# Fitting an antibody to a KTSC domain-containing protein

A surface that mixes aromatic rings with charged and amide side chains poses a chemical problem: a binder must cover the greasy parts while finding partners for the polar groups it takes out of water. Here an antibody Fv faces such a site on a KTSC domain-containing protein.

Target sequence: MQHIPVTSSDLNSVGYDPTSQTLEIQFNSGGVYQYFGVPSNIYEGLMTAPSHGKYFHAYIKNNYSWRKL

Starting antibody: VH: EVQLVQSGAEVKKPGASVKVSCKASGYDIILYPTHWVRQAPGQGLEWIGGIHLFPGIIKYRQKFQGRVTMTADTSTSTVYMELSSLRSEDTAVYYCARLNIAADDDNYRDGLDVWGQGTLVTVSS VL: DVQVTQSPSSLSASVGDRVTITCRSSQSLEDVFGNADLSWYLHKPGKAPQLLIYEAKNRSSGVPDRFSGSGSGTDFTLTISSLQPEDFATYYCMQNPLQRLTFGQGTKVEIK

A model of the two together, with the target as the first chain:
């Protein structure tokens, strides 16, 4: 999955596949996680948010099932 | 001031439905989840379900699935919980509570920090 | 589903006593940053519950220093360092995996 680098204290880069609705995040801690069933408007909100980390914590982290890669 | 104010006590017969309101002030109910928790006499706290308007997620405890519906009216800043097919064991105090997930400047909290005053629902024949 | 079990179910104590309550989860629940998914609540009859501790160890606003939380993984502890008259209540732990809240069964702290 292609990733876009972001400037964040928590997130390093973000990828999104709209066909599978899979959000993939590489964290600055080094872990890579996939979040499932994430609608494209949530991804777009993440990428345009003033703080990517705050958006992730509020709307993604505890709302979508995930796996660590 | 952040506050949750619930509708008044209800007395219902078995088989009826009840709809409890929870009016929020001081914050945006779209941005913070609202959870419903009850306590039956002599029992502990029991989660019923929760609604998070953005990103549009609603979850119910399995034992209430099919009997509970949670809705909101953003124009009045009010969340509702409706429980149908009432039984005597549904007699309880029902609370709404805000889950503080605020991504404010420094903290990512995860706790029910503001609670309504509670609504007694009595189910008796 | 995640289950949480508190111990003890009740205890008797005197003002000034150190009180310890434990909560054990069936699964280790941490966020991607390692923060524990556990909070503690105080509940008195006729009143709404009150948040004491969030993310296992952080005191909520206005909560006195005598309350502290610790633990990680599956084992968590609430400690009241010097019990006060207003602390006689029932205490609950809670976890929130994917917006599905799970409460412990409660620990009633009674005056001796």
């Amino acid at each position: 999955m292609q990733h876009i680098p972001v400037t964040s204290s928590d997130l390093n880069s973000v990828g999104y596949d709209p066909t599978s609705q899979t959000l993939e995040i590489q964290f600055n801690s080094g872990g890579v996680y996939q979040y499932f069933g994430v609608p494209s408007n949530i991804y777009e909100g993440l990428m345009t948010a003033p703080s990517h980390g705050k958006y992730f914590h509020a709307y993604i982290k505890n709302n979508y099932s995930w796996r660590k890669l | 001031e952040v506050q949750l104010v619930q509708s008044g006590a209800e007395v219902k017969k078995p088989g009826a439905s009840v709809k409890v309101s929870c009016k929020a002030s001081g914050y945006d109910i779209i941005l913070y989840p609202t959870h419903w928790v009850r306590q039956a006499p002599g029992q502990g706290l029991e989660w019923i379900g929760g609604i998070h308007l953005f990103p549009g997620i609603i979850k119910y405890r399995q034992k209430f699935q099919g009997r509970v519906t949670m809705t909101a009216d953003t124009s009045t800043s009010t969340v509702y919980m409706e429980l149908s097919s009432l039984r005597s064991e549904d007699t309880a105090v029902y609370y709404c509570a805000r889950l503080n997930i605020a991504a404010d400047d420094d903290n990512y909290r995860d706790g029910l920090d503001v609670w309504g005053q509670g609504t007694l629902v009595t189910v008796s024949s | 589903d995640v289950q949480v079990t508190q111990s003890p179910s009740s205890l008797s104590a005197s003002v000034g006593d150190r009180v310890t309550i434990t909560c054990r989860s069936s699964q280790s629940l941490e966020d991607v940053f390692g923060n524990a998914d556990l909070s503690w609540y105080l509940h008195k009859p006729g009143k709404a519950p009150q948040l004491l501790i969030y993310e296992a160890k952080n005191r909520s606003s206005g909560v006195p220093d005598r309350f502290s939380g610790s633990g990680s993984g599956t084992d968590f502890t609430l400690t009241i360092s010097s019990l006060q008259p207003e602390d006689f209540a029932t205490y609950y732990c809670m976890q929130n995996p994917l917006q599905r809240l799970t409460f412990g069964q409660g620990t009633k702290v009674e005056i001796k």

All structures are computed, and every reported effect on binding comes from a calculated interface score rather than an experiment.

H: and L: mark the antibody's heavy and light chains, and residues without a prefix belong to the target. Numbering runs sequentially along each chain. Each round modifies the current lead, initially the starting antibody, and is judged against it.

## Round 1: H:D110N and L:L98Q

Q: What happens when amides replace a CDR-H3 aspartate and a CDR-L3 leucine?

A: The modelled interface deteriorates sharply, so neither change is kept. L:L98 rests against target loop residues N62 and S65 and makes a backbone hydrogen bond to N62. Glutamine loses these contacts, a plausible cause, since H:110 is peripheral in either form.

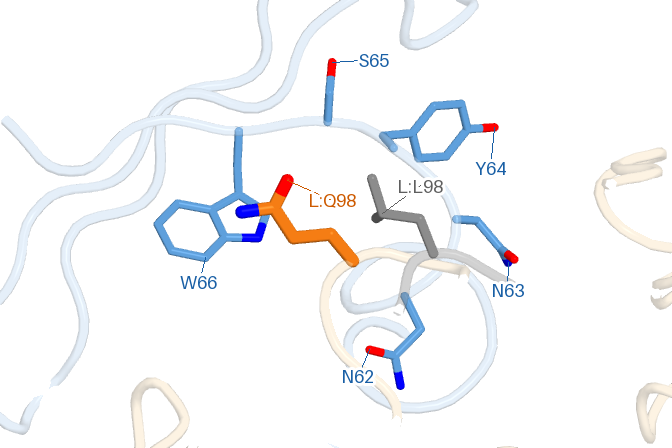
L:L98Q beside target residues N62 to W66, with the old side chain gray, the new one orange and the target's residues blue. Only one of the repeated predictions is pictured each time, with dashes for its possible hydrogen bonds; some don't hold up in repeat predictions, and the text doesn't count them.

## Round 2: H:I57L and H:Y108S

Q: How does leucine in CDR-H2 fare alongside serine in CDR-H3?

A: The modelled interface deteriorates severely, and the pair is dropped. H:I57 lies against N63 and Y64, and H:Y108 against target H57. The variant cannot be placed reliably, so its contacts offer no explanation.

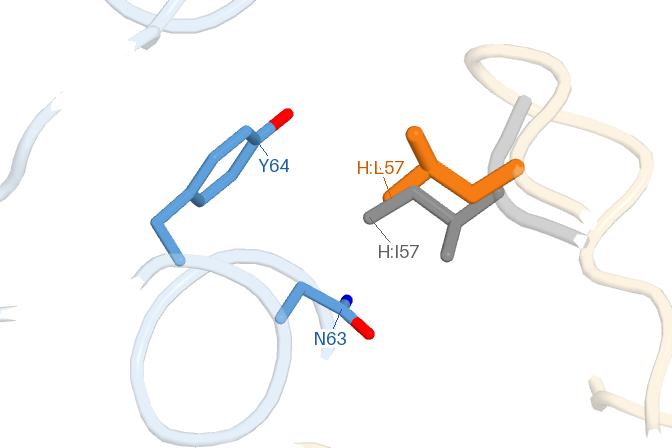
H:I57L near N63 and Y64, with the variant overlaid on the earlier pose.

## Round 3: H:A103I and L:Q99T

Q: What do branched side chains do in CDR-H3 and CDR-L3?

A: A large deterioration in the modelled interface rules out the pair. The original residues only graze the target, H:A103 at K54 and L:Q99 at N62 and N63. With no dependable placement for the variant, the cause is unclear.

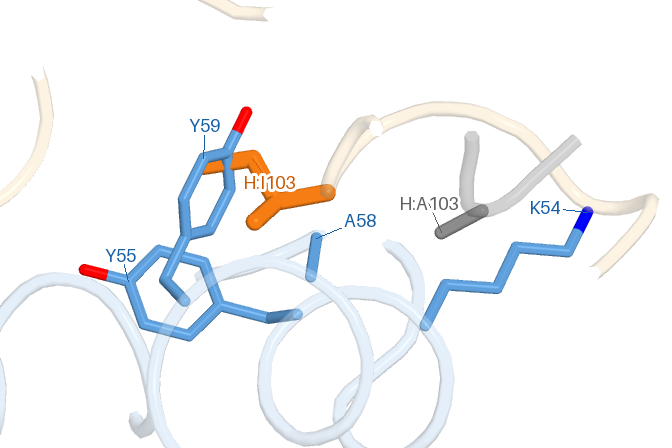
H:A103I near K54, Y55, A58 and Y59, overlaid on the earlier pose.

## Round 4: H:L31H and L:V32P

Q: What follows from histidine in CDR-H1 and proline in CDR-L1?

A: The modelled interface improves, and both changes enter the current lead. Where leucine merely brushes Y59 on a target helix, histidine packs against it and forms a hydrogen bond, as a polar ring can. Proline keeps valine's contacts with aromatic F27, Y33 and F56 and adds a backbone hydrogen bond to S29, perhaps by constraining the loop. Either change could be responsible.

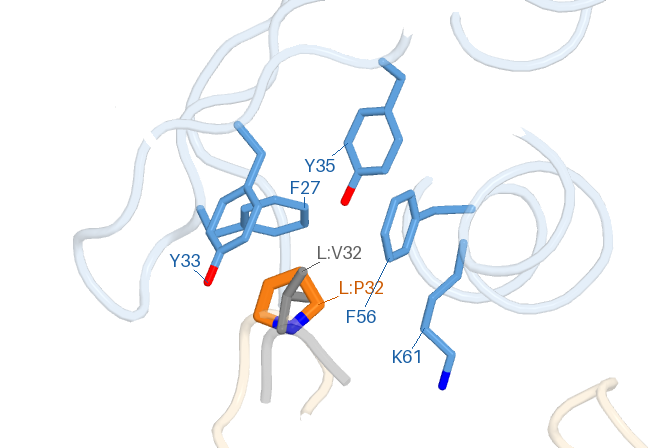
L:V32P among F27, Y33, Y35, F56 and K61.

## Round 5: H:A102S and L:L98V

Q: What comes of adding a hydroxyl in CDR-H3 and shortening the CDR-L3 leucine?

A: The modelled interface deteriorates greatly, and both are discarded. Serine loses alanine's faint contact with A58. The antibody shifts, taking L:98 from N62 and S65 to A58 and Y59, while H:H31 loses its hold on Y59. Hydrophobicity alone may be insufficient at L:98.

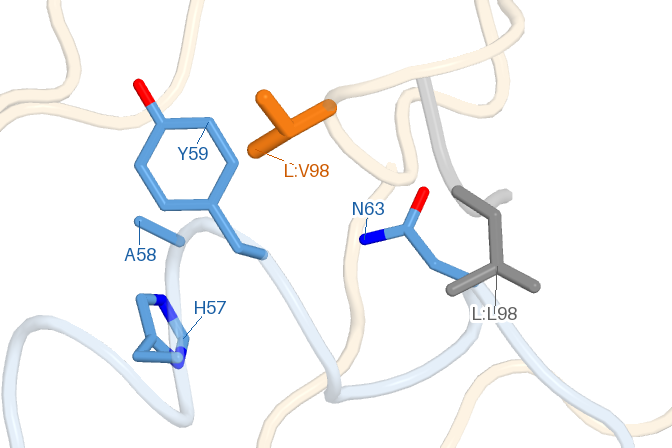
L:L98V near target H57, A58, Y59 and N63, with the old binder overlaid on the new pose.

## Round 6: H:A103T and L:E30I

Q: How do threonine in CDR-H3 and isoleucine in CDR-L1 affect the design?

A: The modelled interface is essentially unchanged, and the current lead stays. H:103 loses a marginal contact with K54, and L:30 only skims W66 before and after, so little appears to be at stake.

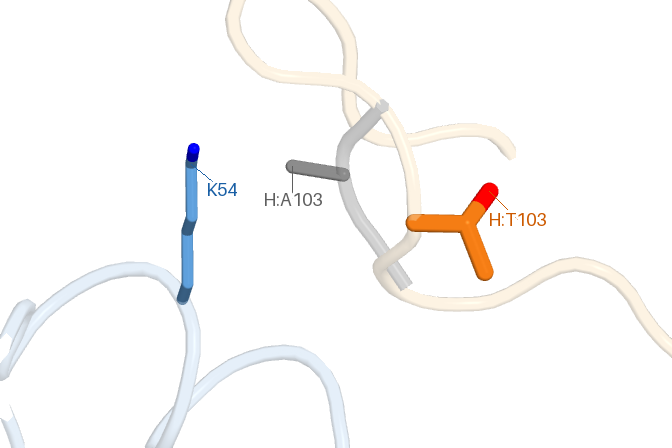
H:A103T near K54.

## Round 7: H:H31V and H:H52T

Q: What if smaller side chains replace histidines in CDR-H1 and CDR-H2?

A: The modelled interface deteriorates, so both histidines remain. H:31 loses its packing and hydrogen bond with Y59, and H:52 its hydrogen bond to N63. Valine has no polar side-chain group, and threonine may be too short here.

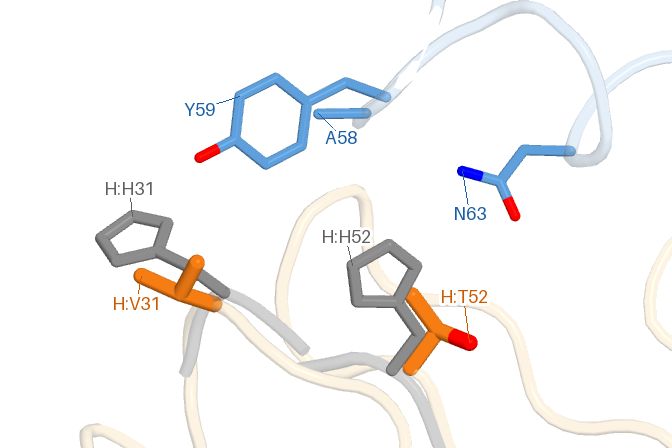
H:H31V and H:H52T beside A58, Y59 and N63.

## Round 8: H:H31N and L:D31N

Q: How does asparagine perform in both CDR-H1 and CDR-L1?

A: The pair is rejected as the modelled interface deteriorates steeply. H:N31 retains neither histidine's packing nor its hydrogen bond with Y59. Neutral L:N31 forfeits the salt bridge to K61. Both losses probably contribute.

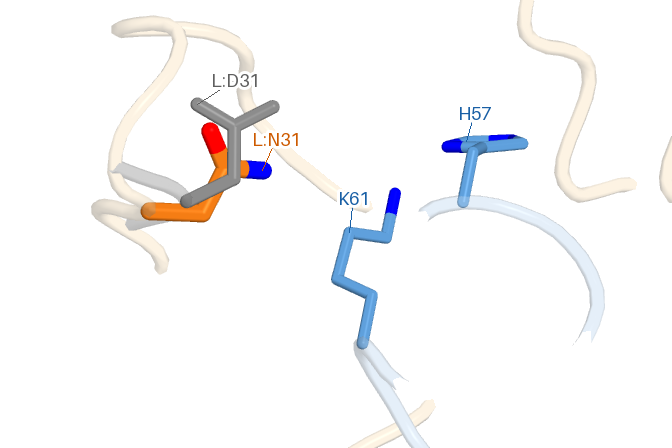
L:D31N near target H57 and K61.

## Round 9: H:I57T and L:P97Y

Q: What results from threonine in CDR-H2 and tyrosine in CDR-L3?

A: Together they improve the modelled interface and are carried forward. Threonine turns isoleucine's packing against N63 into a hydrogen bond, which suits an amide. Tyrosine reaches the W66 ring on a target strand, whereas proline has no lasting contact. H:Y108 also gains a hydrogen bond to D10. The credit cannot be divided between the changes.

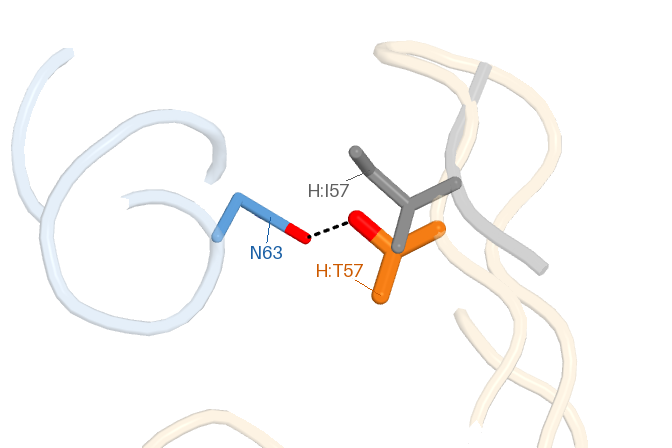
H:I57T beside N63.

## Round 10: H:Y108M and L:L101F

Q: What if CDR-H3 gives up a ring and CDR-L3 acquires one?

A: The modelled interface deteriorates, and neither change stays. H:Y108 hydrogen-bonds to D10 and packs against D10, G53, K54 and H57. Methionine, lacking both ring and hydroxyl, keeps only H57. This seems the likelier cause, as L:101 never steadily engages the target.

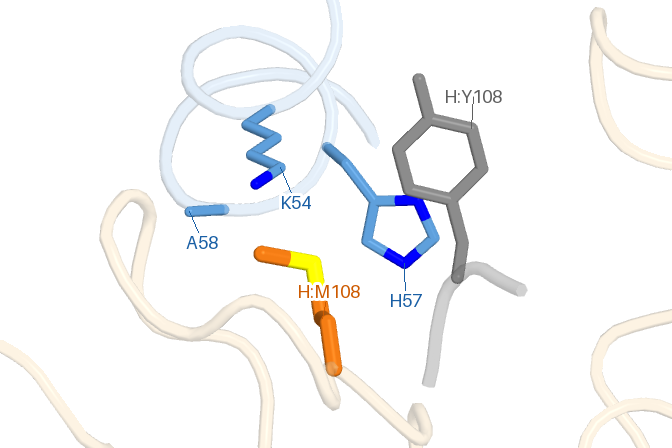
H:Y108M near target K54, H57 and A58, with the old binder overlaid on the new pose.

## Round 11: H:A103I and L:Q99T

Q: How does this branched pair behave in the current lead?

A: It makes the modelled interface deteriorate and is set aside. H:A103 now sits against K54, a contact isoleucine loses. L:Q99 packs against N62 and hydrogen-bonds to N63, while the shorter threonine bonds to the N62 backbone instead.

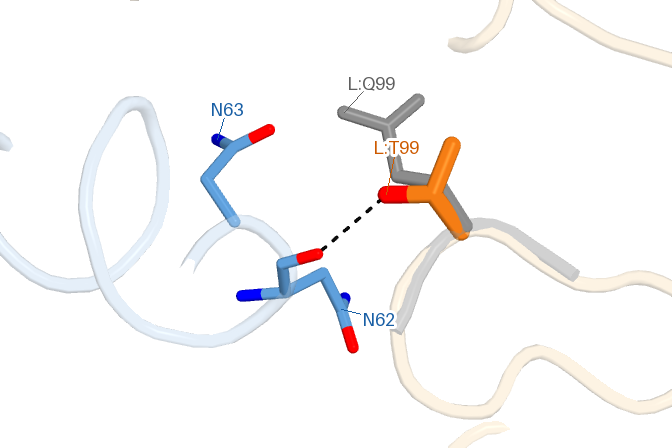
L:Q99T beside N62 and N63.

## Round 12: L:L98D and L:Q99T

Q: What do neighbouring aspartate and threonine do in CDR-L3?

A: The modelled interface deteriorates, leaving the current lead in place. Aspartate loses leucine's grip on N62 and S65, possibly because a short, charged group packs poorly there. Threonine lies against N62, N63 and Y64 but lacks glutamine's hydrogen bond.

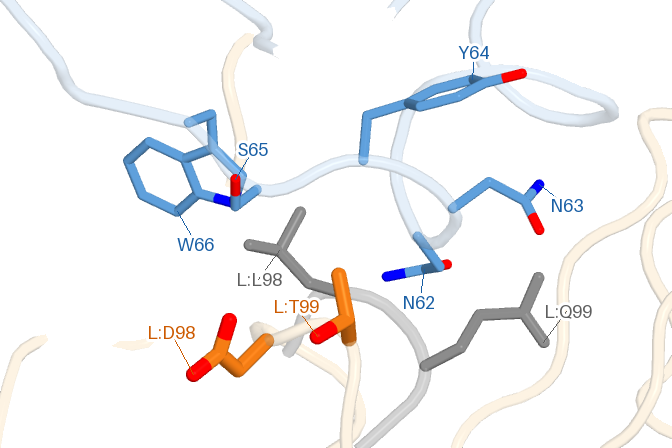
L:Q99T and L:L98D along N62 to W66, with the old binder overlaid on the new pose.

## Round 13: H:P33M and H:Y108M

Q: What is the effect of methionines in CDR-H1 and CDR-H3?

A: The modelled interface deteriorates sharply, and both are dropped. H:M108 keeps target K54 and H57 but loses D10 and G53. Neither residue at H:33 makes a stable contact, so any effect there is probably indirect, perhaps through loop shape.

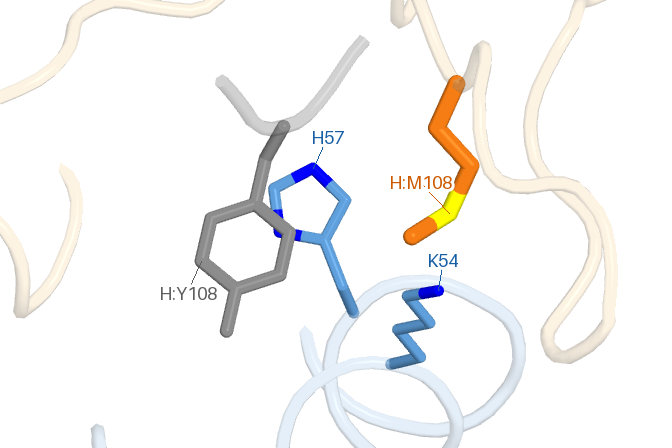
H:Y108M near target K54 and H57, with the old binder overlaid on the new pose.

## Round 14: L:Q99T and L:L101F

Q: How do threonine and phenylalanine combine in CDR-L3?

A: Deterioration of the modelled interface is severe, and neither is adopted. Threonine again trades glutamine's contacts for a bond to the N62 backbone, and H:T57 also loses its bond to N63. L:F101 makes no steady contact, so its share is unclear.

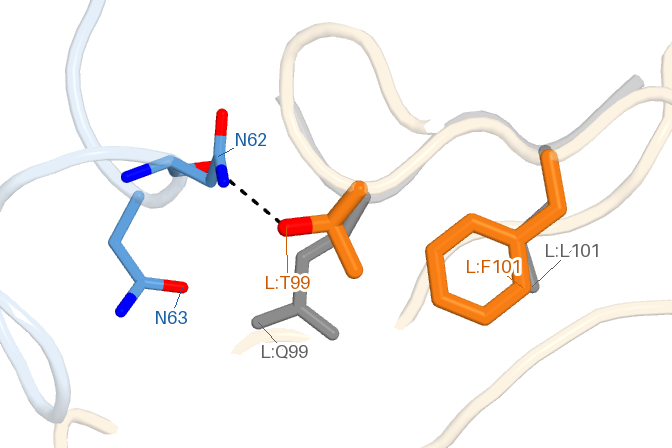
L:Q99T and L:L101F with N62 and N63.

## Round 15: H:Y108M and L:Q99T

Q: What if the CDR-H3 methionine accompanies the CDR-L3 threonine?

A: The modelled interface deteriorates, so the current lead stands. H:108 loses its hydrogen bond to D10, and L:99 its bond to N63. New bonds to N62 and a salt bridge from H:D110 to K61 apparently do not compensate.

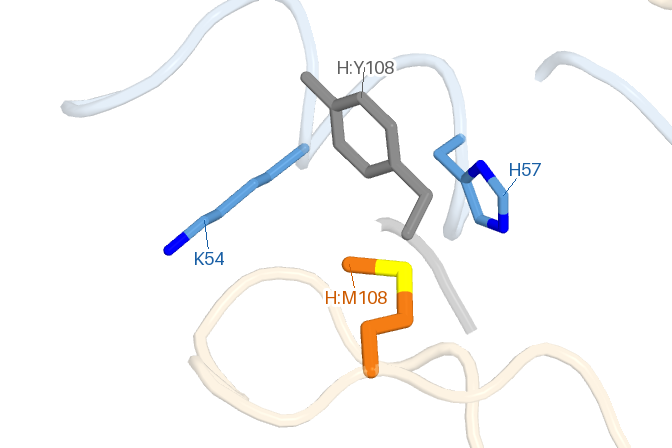
H:Y108M beside target K54 and H57, with the old binder overlaid on the new pose.

## Round 16: H:P33M and H:P55A

Q: What follows from replacing prolines in CDR-H1 and CDR-H2?

A: The modelled interface deteriorates greatly, and both prolines stay. H:P55 nestles against I42, Y59, N63 and Y64, whereas alanine only grazes I42 and Y64. H:33 still has no stable contact. Lost packing and looser loops may both matter.

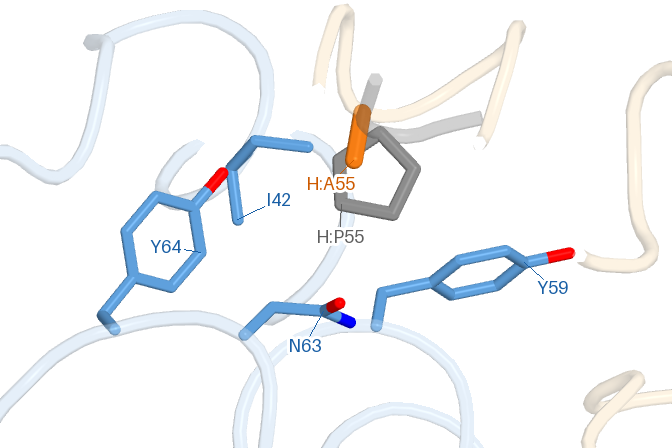
H:P55A among I42, Y59, N63 and Y64.

## Round 17: L:D31N and L:L98D

Q: What if a negative charge leaves CDR-L1 and another appears in CDR-L3?

A: With this exchange the modelled interface deteriorates, and it is not kept. L:N31 still touches K61 but has no salt bridge. L:D98 retains the backbone hydrogen bond to N62 without leucine's packing, and H:Y108 loses D10 and G53.

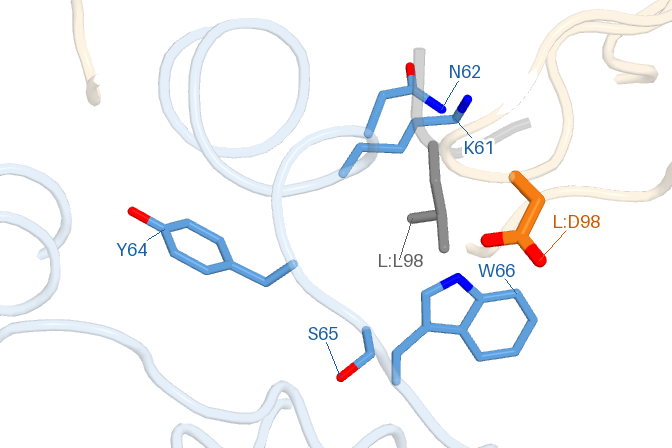
L:L98D near K61, N62, Y64, S65 and W66.

## The final design

The best design comes from round 9 and carries H:L31H, H:I57T, L:V32P and L:P97Y. Its modelled interface is greatly improved over the start and is predicted with confidence.

Final sequence: VH: EVQLVQSGAEVKKPGASVKVSCKASGYDIIHYPTHWVRQAPGQGLEWIGGIHLFPGTIKYRQKFQGRVTMTADTSTSTVYMELSSLRSEDTAVYYCARLNIAADDDNYRDGLDVWGQGTLVTVSS VL: DVQVTQSPSSLSASVGDRVTITCRSSQSLEDPFGNADLSWYLHKPGKAPQLLIYEAKNRSSGVPDRFSGSGSGTDFTLTISSLQPEDFATYYCMQNYLQRLTFGQGTKVEIK

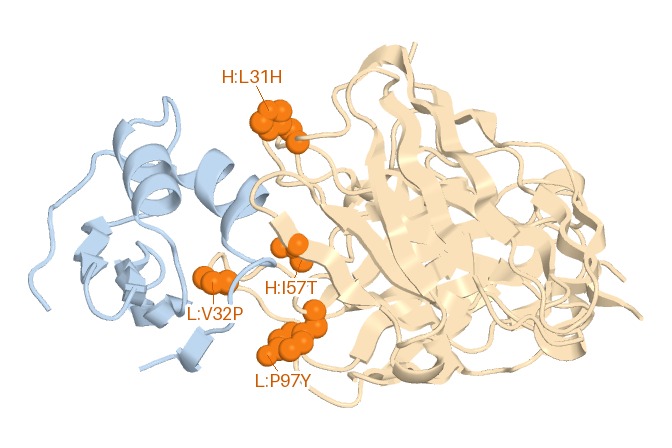
The whole final complex, with the target pale blue, the binder pale orange and side chains that differ from the start as orange spheres.

## What this target wants from a binder

Because changes come in pairs, preferences at single positions are inferences.

Over the target's aromatic groups, the predictions favor rings: H:H31 against Y59, H:F54 and H:P55 over I42 and Y59, L:P32 and L:F33 over F27 and F56, and L:Y97 against W66.

For its polar groups, they favor matched partners: acidic L:D31 for K61, tyrosine at H:108 reaching from target H57 to D10, and hydrogen-bonding H:T57 and L:Q99 for N63. Leucine at L:98 supplies the packing against N62 and S65.

They disfavor neutralizing L:D31, making L:L98 shorter or polar, shortening L:Q99 to threonine, and removing the rings at H:31, H:52, H:55 or H:108, even when new salt bridges appear elsewhere.